The target is a Nif11 domain-containing protein from Eubacteriales: MDIKAKVEEIVSKLQANPTLLKEFQANPVKALEQMTGLDLPDEQLQPVITAVKAKLAASGIGEKLGALGGLFQ

The starting binder is a nanobody: EVQLVESGGGLVQPGGSLRLSCAASGFTLSNSTVSWVRQAPGKGLEWVATIYGFDDEIDYVDSVKGRFTISRDNAKKSLYLQMNSLRAEDTAVYYCAKIDAGPGFSFSRGQGTLVTVSS

Backbone model:
């Protein structure tokens, strides 16, 4: 599995669908499993989740959802 | 407990160089996605660079490509940002950040280190 390609696909889907992005924010594991159809071990999911969040932060999308207010705890 | 401590900031002239350091503890740096972000005076946060935990791939914001280099030293548990050809618009507080996999869009960061680029 090409993790980079999968991360980019997931980011594209989240950028296009605000409802899906909110679901990802609330439960990133469940959202990724639904989007990919993959049942991955938590060990593999964590790097994907963090990479997706990093790509979203780079795009500025977290600001539009107000999520950045919680990012500096 | 996750801790990040930034250092290496200072006053530098345009065209100069600085190397920022981030001492990391409480997590495994070698397999974590970690970033540098910055906040210019009176502005919001801007993402600067990321090194990904799954394959050590690196991304930069376009404005710093070719001038800044992110790296990590897993033995020293440290993240670095080498900044060359500095410009006035690079003036900001710089933070290293550990991206967290839980709910929300949170990340851990330290206190920041101030970089001032001024003639």
């Amino acid at each position: 599995m090409d993790i980079k390609a999968k991360v980019e696909e997931i980011v594209s889907k989240l950028q296009a669908n605000p409802t899906l992005l909110k679901e990802f924010q609330a439960n990133p594991v469940k959202a990724l499993e639904q989007m990919t159809g993959l049942d991955l071990p938590d060990e593999q999911l964590q790097p994907v989740i963090t990479a997706v969040k990093a790509k979203l932060a780079a795009s500025g999308i977290g600001e539009k959802l107000g999520a950045l207010g919680g990012l500096f705890q | 407990e996750v801790q990040l401590v930034e250092s290496g900031g200072g006053l530098v002239q345009p065209g100069g160089s600085l190397r920022l350091s981030c001492a990391a503890s409480g997590f495994t740096l070698s397999n974590s996605t970690v970033s540098w972000v910055r906040q210019a005076p009176g502005k919001g946060l801007e993402w600067v660079a990321t090194i990904y935990g799954f394959d050590d791939e690196i991304d930069y914001v376009d404005s710093v490509k070719g001038r800044f280099t992110i790296s990590r030293d897993n033995a020293k548990k440290s993240l670095y940002l080498q900044m060359n050809s500095l410009r006035a618009e690079d003036t900001a507080v710089y933070y290293c950040a550990k991206i967290d996999a839980g709910p929300g869009f949170s990340f851990s960061r330290g206190q920041g280190t101030l970089v001032t680029v001024s003639s």

All structures and binding effects described here are computed, and none has been measured. Numbering runs sequentially along each chain, without an antibody scheme.

The site is mostly helical. The binder's CDR2 loop meets target Ile3, Lys4, Ala51, Ala54 and Lys55, while Thr33 in CDR1 hydrogen-bonds to target Thr50. The CDR3 backbone bonds to target Gln25 and Lys53, and binder Phe105 lies among target residues including Phe24, Leu56 and Leu71. The framework rests against target Ala58 and Phe72. Every substitution is in the binder, and the starting design is the first running best.

What happens when p.Tyr52Asn is paired with p.Ala101Val? Predicted binding is much weaker, and the complex cannot be modelled reliably. Binder Tyr52 originally lies against target Ala51, Ala54 and Lys55, and binder Ala101 against target Gln46 and Ile49. Asparagine may cover too little surface, or branched valine may crowd the helix.

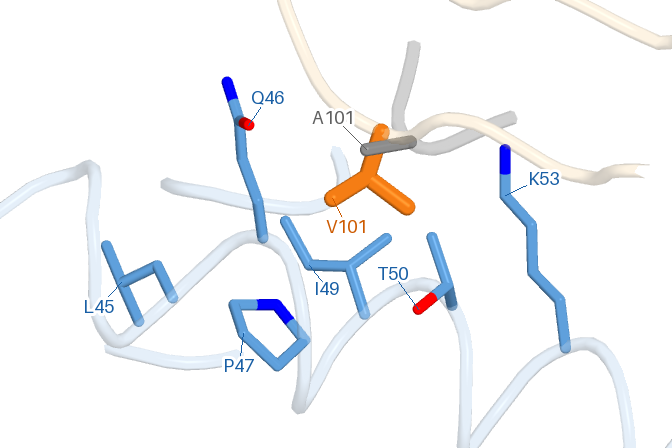
The p.Ala101Val variant is laid onto the earlier pose near target Gln46 and Ile49, with the old side chain gray, the new one orange and target residues blue. Only one of the repeated predictions is pictured each time, with dashes for its possible hydrogen bonds; the discussion ignores those that don't recur across predictions.

How does the binder fare with p.Asp55Glu and p.Gly102Val? The pair is predicted to be tolerated, without displacing the running best. Binder position 55 gives up only a marginal contact with target Lys4. Val102 keeps the binder's hydrogen bond to target Lys53, which uses the backbone and so need not depend on glycine.

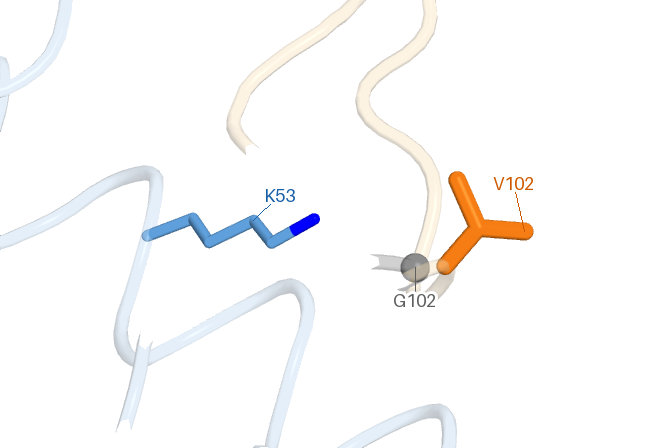
The substitution p.Gly102Val is shown beside target Lys53.

Do the conservative substitutions p.Glu57Asp and p.Ser106Thr matter? They are predicted to be harmless, but offer no gain and are set aside. The shorter aspartate loses packing against target Lys4 yet keeps the salt bridge, suggesting that charge matters more than length here. Threonine, like serine, only grazes target Leu71.

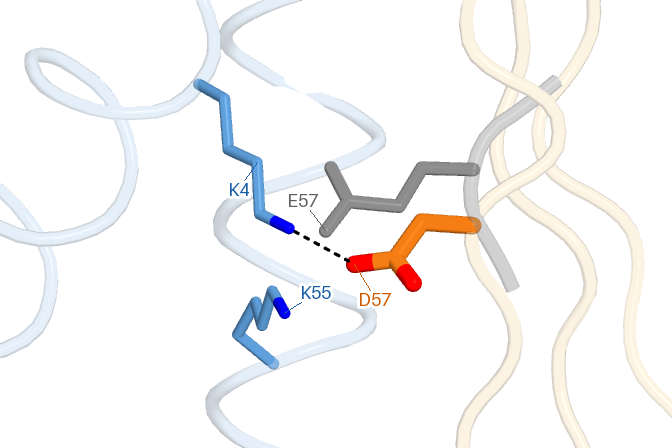
Target Lys4 and Lys55 appear with p.Glu57Asp.

What follows from p.Thr50Leu with p.Gly102Trp? This trial is computed to be highly unfavorable, yielding no dependable binding arrangement. In the running best, binder Thr50 just brushes target Ala54, and binder Gly102 bonds to target Lys53. Since valine fits at 102, the much larger indole may exceed the available room, though the leucine could also be responsible.

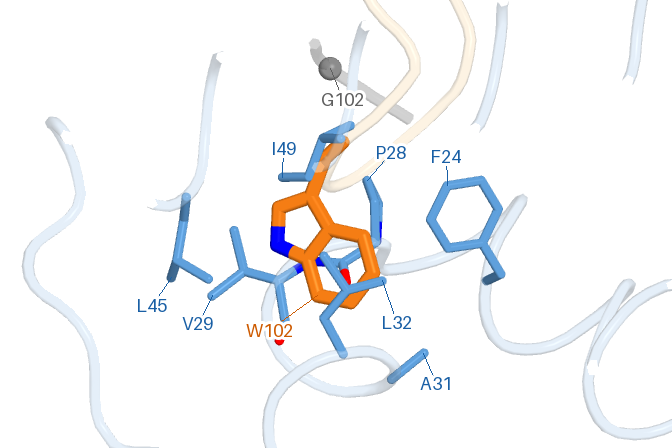
The p.Gly102Trp variant is overlaid on the earlier pose near target Phe24, Pro28 and Ile49.

Does p.Tyr52Gln with p.Pro103Ile shift the balance? Predicted binding is about the same, so the running best stays. Glutamine trades tyrosine's broader contacts for packing on target Ala51 and a hydrogen bond to its backbone, so a ring appears dispensable here. Isoleucine, like proline, only skims target Gln25, Ala26 and Pro28.

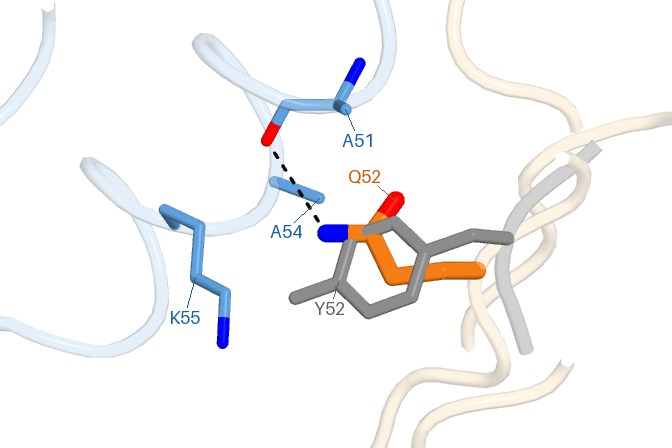
The substitution p.Tyr52Gln is drawn with target Ala51, Ala54 and Lys55.

How does CDR3 respond to p.Ala101Leu and p.Pro103Gly? The combination is predicted to be severely damaging, with no trustworthy placement on the target. Leucine may be too large for alanine's spot against target Gln46 and Ile49. The proline makes little contact, but exchanging it for glycine could loosen the loop.

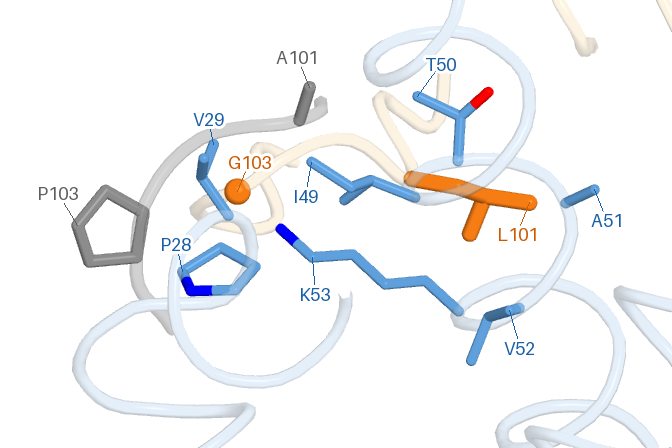
The substitutions p.Ala101Leu and p.Pro103Gly are superimposed on the earlier pose near target Pro28, Ile49 and Lys53.

What about two adjacent leucines, p.Pro103Leu and p.Gly104Leu? They are expected to reduce affinity sharply, and the bound structure becomes uncertain. Binder Gly104 normally hydrogen-bonds through its backbone to target Lys53 and to the backbone of target Gln25. Because isoleucine is tolerated at binder position 103, disturbance at 104 seems the likelier cause.

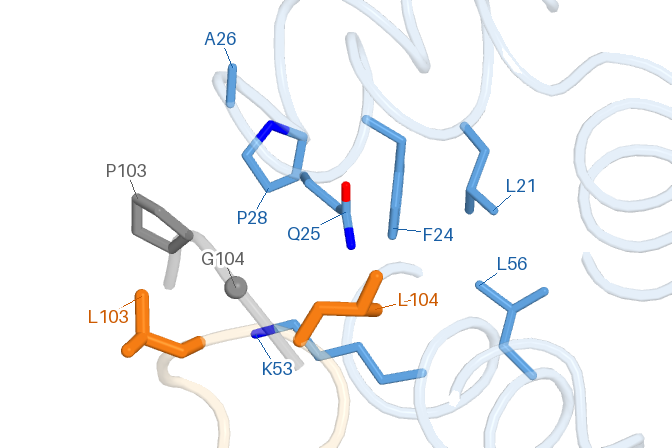
Target Gln25, Pro28 and Lys53 are shown with p.Pro103Leu and p.Gly104Leu.

Where do p.Asn31Leu and p.Asp100Glu lead? They are predicted to be tolerated, though neither is kept. Binder position 31 has no lasting target contact in either form, and glutamate preserves the backbone bond to target Lys53. Elsewhere, binder Thr33 loses its hydrogen bond to target Thr50, while binder Glu57 gains a salt bridge to target Lys55.

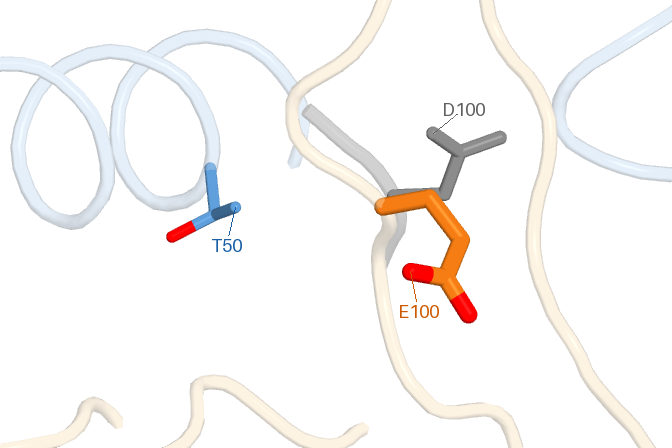
The substitution p.Asp100Glu appears with target Thr50.

What is the effect of p.Pro103Gly with p.Phe105Ile? Predicted binding is far weaker, and no credible complex emerges. Binder Phe105 ordinarily spreads across target Leu21, Phe24, Gln25, Lys53, Leu56, Ala67 and Leu71. Isoleucine is also hydrophobic, but probably cannot cover this patch as a flat ring does, and a more flexible loop may add to the cost.

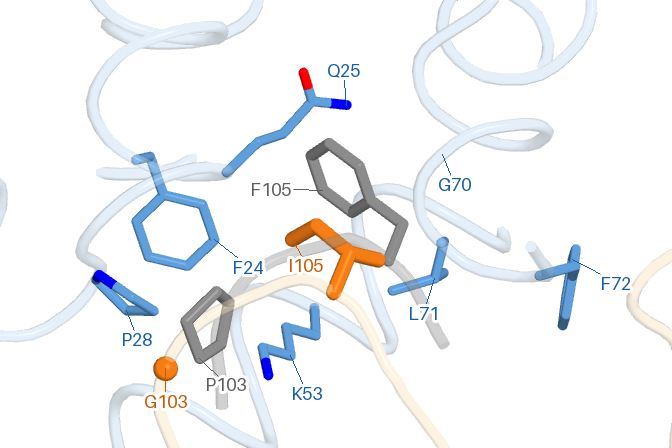
The substitutions p.Phe105Ile and p.Pro103Gly are drawn with target Phe24, Pro28 and Leu71.

How do p.Thr33Arg and p.Phe107Trp compare with the running best? They are predicted to be very harmful, leaving the binder's position unresolved. The original threonine packs and hydrogen-bonds against target Thr50, and the phenylalanine meets target Phe72. Both replacements are larger, so either might disrupt a close fit.

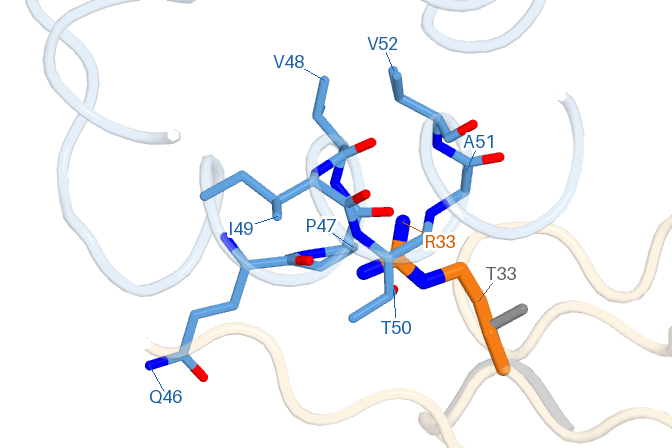
The p.Thr33Arg variant is laid onto the earlier pose near target Pro47, Thr50 and Ala51.

What comes of p.Asp55Tyr with p.Ser106Thr? The pair is predicted to be advantageous, and both substitutions enter the running best. Where aspartate hardly reaches target Lys4, tyrosine packs against target Ile3, Lys4 and Ala51. Neighboring binder Phe54 exchanges its contacts with target Lys4 and Ala51 for target Pro47. Binder Thr106 makes no steady contact, so burial of nonpolar surface by the new ring is a plausible explanation, although tyrosine is not tested alone.

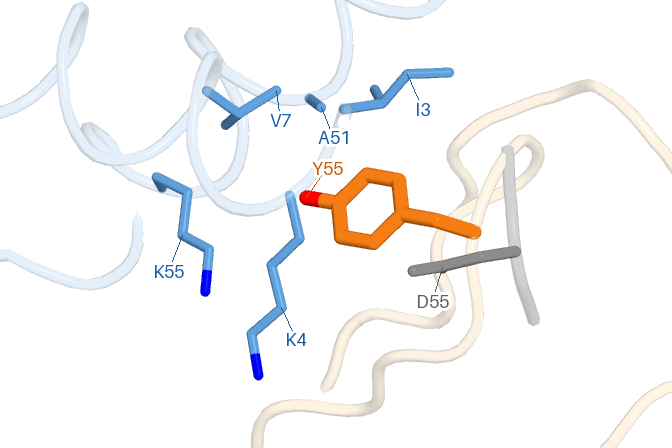
The substitution p.Asp55Tyr is shown among target Ile3, Lys4, Val7 and Ala51.

On this new background, what do p.Tyr55Ile and p.Gly104Gln do? They are computed to be unfavorable and are dropped. Isoleucine keeps contact with target Ile3 and Lys4 but loses target Ala51. Glutamine retains glycine's backbone bonds to target Gln25 and Lys53. The cost may come from reduced packing at binder position 55, or from loop strain that the contacts do not reveal.

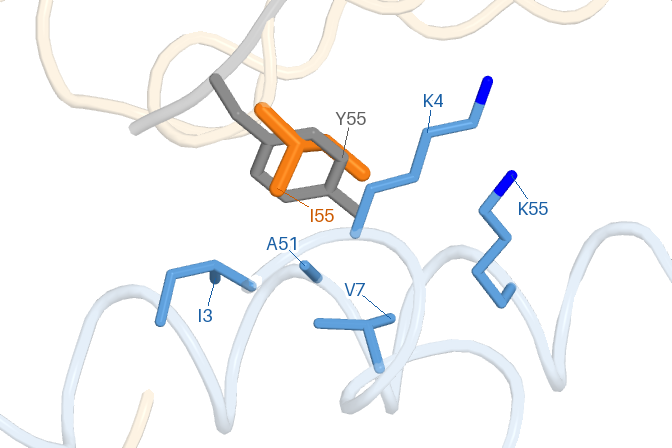
Target Ile3, Lys4 and Ala51 are drawn around p.Tyr55Ile.

Does combining p.Glu57Asp with p.Pro103Gly make a difference? It is predicted to be harmless, and the running best stands. Aspartate forms salt bridges to target Lys4 and Lys55 but, like glutamate, sits near the negative target Glu8. Glycine stays at the fringe by target Pro28. Its acceptance here suggests that losing binder Phe105 is the larger problem in the earlier trial that replaces that ring.

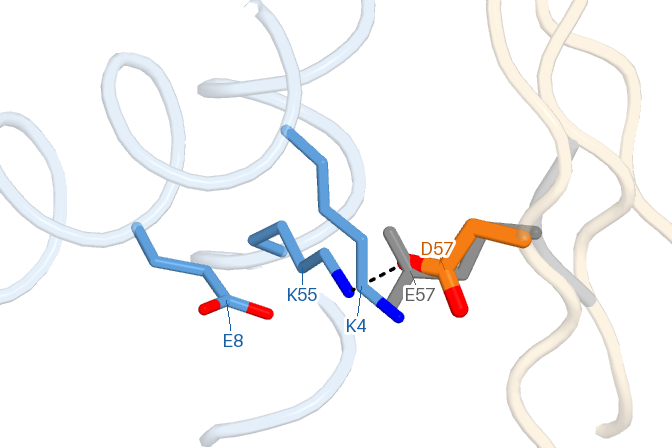
The substitution p.Glu57Asp is shown with target Lys4, Glu8 and Lys55.

What if CDR3 takes p.Gly102Glu and p.Gly104Trp? Predicted binding is weaker. Both positions lose their backbone bonds to target Lys53, and tryptophan leans on target Gln25 instead of hydrogen-bonding to it. Binder Phe105 also loses contact with target Leu56. The added side chains apparently cannot make up for a well-seated backbone.

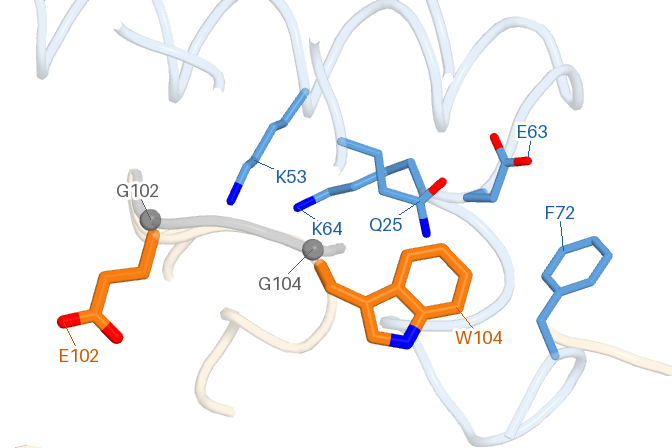
The substitutions p.Gly102Glu and p.Gly104Trp appear with target Gln25 and Lys53.

How does p.Phe54Ser fare alongside p.Gly104Tyr? The pair is expected to reduce affinity greatly, and no reliable docking results. Serine removes a ring that rests on target Ile3 and Pro47, while tyrosine adds bulk where the binder backbone meets target Gln25. Either could account for the loss.

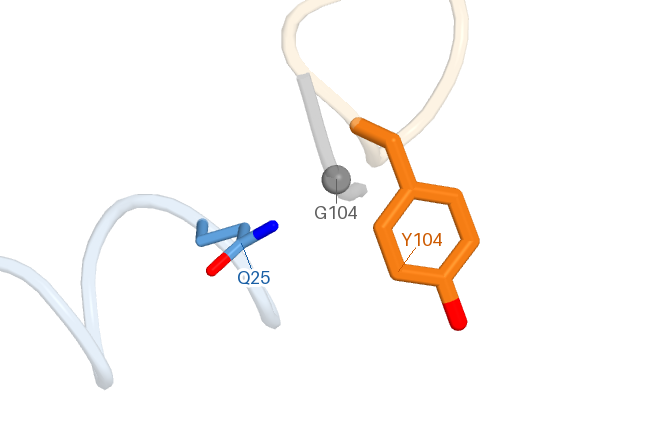
Target Gln25 is drawn with p.Gly104Tyr.

What do p.Glu57Tyr and p.Phe105Ile bring? Together they are predicted to be damaging. Tyrosine still touches target Lys4 but cannot keep the salt bridge to target Lys55. Isoleucine contacts target Gln25, Lys53 and Leu71, but misses target Leu21, Phe24 and Leu56, which the ring reaches. Lost charge pairing and poorer hydrophobic coverage may both contribute.

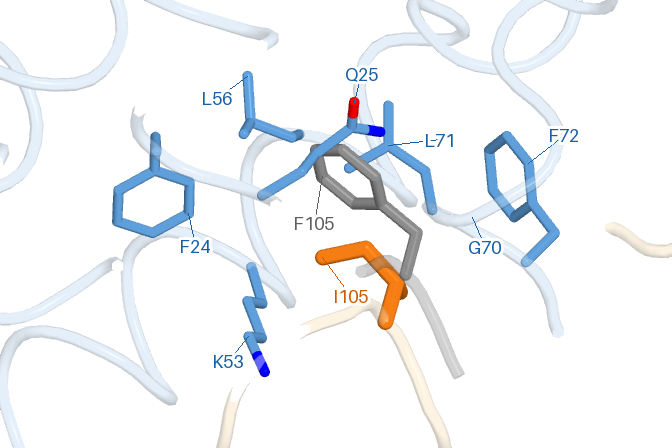
The substitution p.Phe105Ile is shown with target Phe24, Gln25, Lys53, Leu56 and Leu71.

What results from p.Tyr55Asn with p.Gly102Tyr? The trial is computed to be strongly unfavorable, with no convincing bound structure. Small, polar asparagine probably forfeits packing against target Ile3, Lys4 and Ala51. Tyrosine at binder position 102, like tryptophan earlier, may be too bulky to let the backbone reach target Lys53.

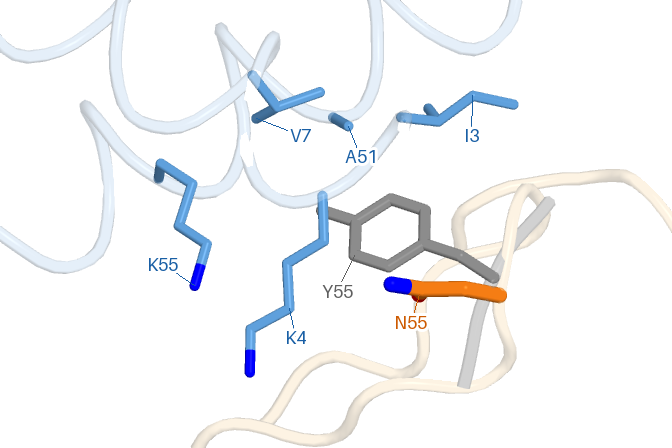
The p.Tyr55Asn variant is overlaid on the earlier pose beside target Ile3, Lys4 and Ala51.

How are p.Asp100Thr and p.Ala101Tyr received? They are predicted to be highly harmful, and the binding geometry is uncertain. Threonine could in principle keep aspartate's backbone bond to target Lys53, whereas tyrosine must fit where a methyl group meets target Gln46 and Ile49. Every enlargement of binder Ala101 accompanies a large loss, suggesting tight space, though each comes with another substitution.

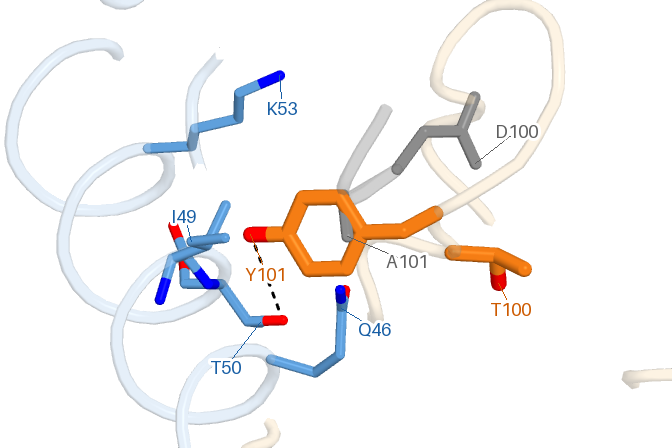
Target Gln46, Ile49, Thr50 and Lys53 appear with p.Asp100Thr and p.Ala101Tyr.

What happens with p.Gly53Leu and p.Glu57Asp? Predicted binding is much stronger, and both join the running best. Aspartate forms a salt bridge to target Lys4 in place of target Lys55 and no longer sits near the like charge of target Glu8. Leucine, like glycine, makes no steady target contact, yet binder Thr33 gains packing on target Ala51 and a hydrogen bond to its backbone. Since earlier pairs containing p.Glu57Asp change little, leucine may help by shaping CDR2, but the contacts do not fully explain so large a gain.

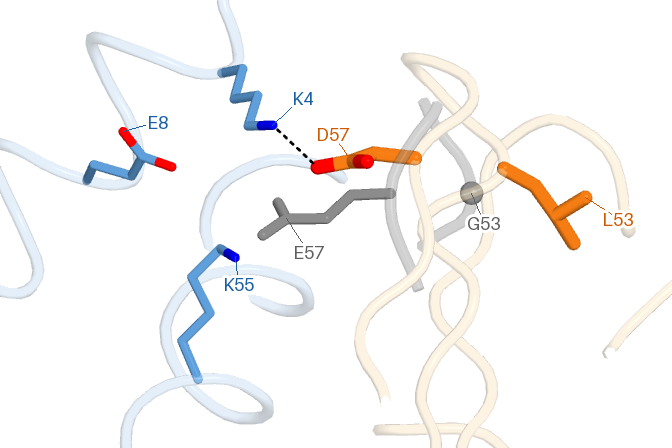
The substitutions p.Gly53Leu and p.Glu57Asp are drawn with target Lys4, Glu8 and Lys55.

The best design overall carries p.Gly53Leu, p.Asp55Tyr, p.Glu57Asp and p.Ser106Thr. Its interface is confidently modelled, and its predicted binding is far stronger than that of the starting design.

Its sequence is: EVQLVESGGGLVQPGGSLRLSCAASGFTLSNSTVSWVRQAPGKGLEWVATIYLFYDDIDYVDSVKGRFTISRDNAKKSLYLQMNSLRAEDTAVYYCAKIDAGPGFTFSRGQGTLVTVSS

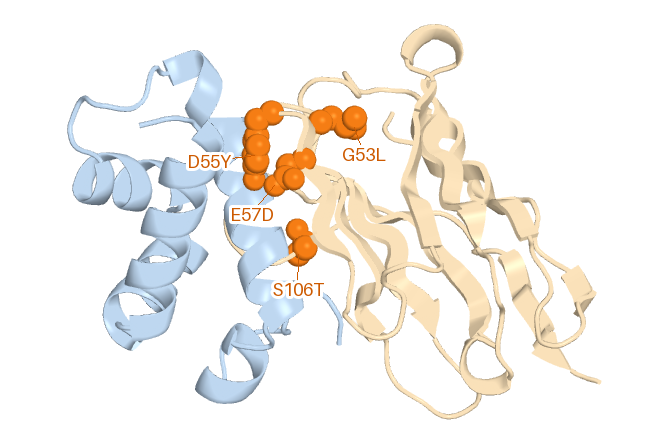
The whole final complex shows the target in pale blue and the binder in pale orange, with side chains that differ from the start as orange spheres.

What, then, does this target want from a binder? Because the substitutions come in pairs, preferences at single positions remain inferences. The predictions favor a CDR3 whose backbone at 100, 102 and 104 holds target Lys53, with glycine at 104 also bonding to target Gln25. They favor a small alanine at binder position 101 and phenylalanine at 105, covering target Phe24, Leu56 and Leu71. Binder Thr33 against target Thr50 and Ala51, and binder Phe107 against target Phe72, support this core.

In CDR2, the predictions favor aromatic rings at 54 and 55 over the patch around target Ile3, leucine at 53 together with aspartate at 57, and acidic side chains at 57 and 59 facing target Lys4 and Lys55. Binder positions 31, 103 and 106 appear more forgiving. The changes to avoid are enlarging binder residues 101 or 104, placing a large ring at 102, and removing the aromatic surfaces at 54, 55 or 105.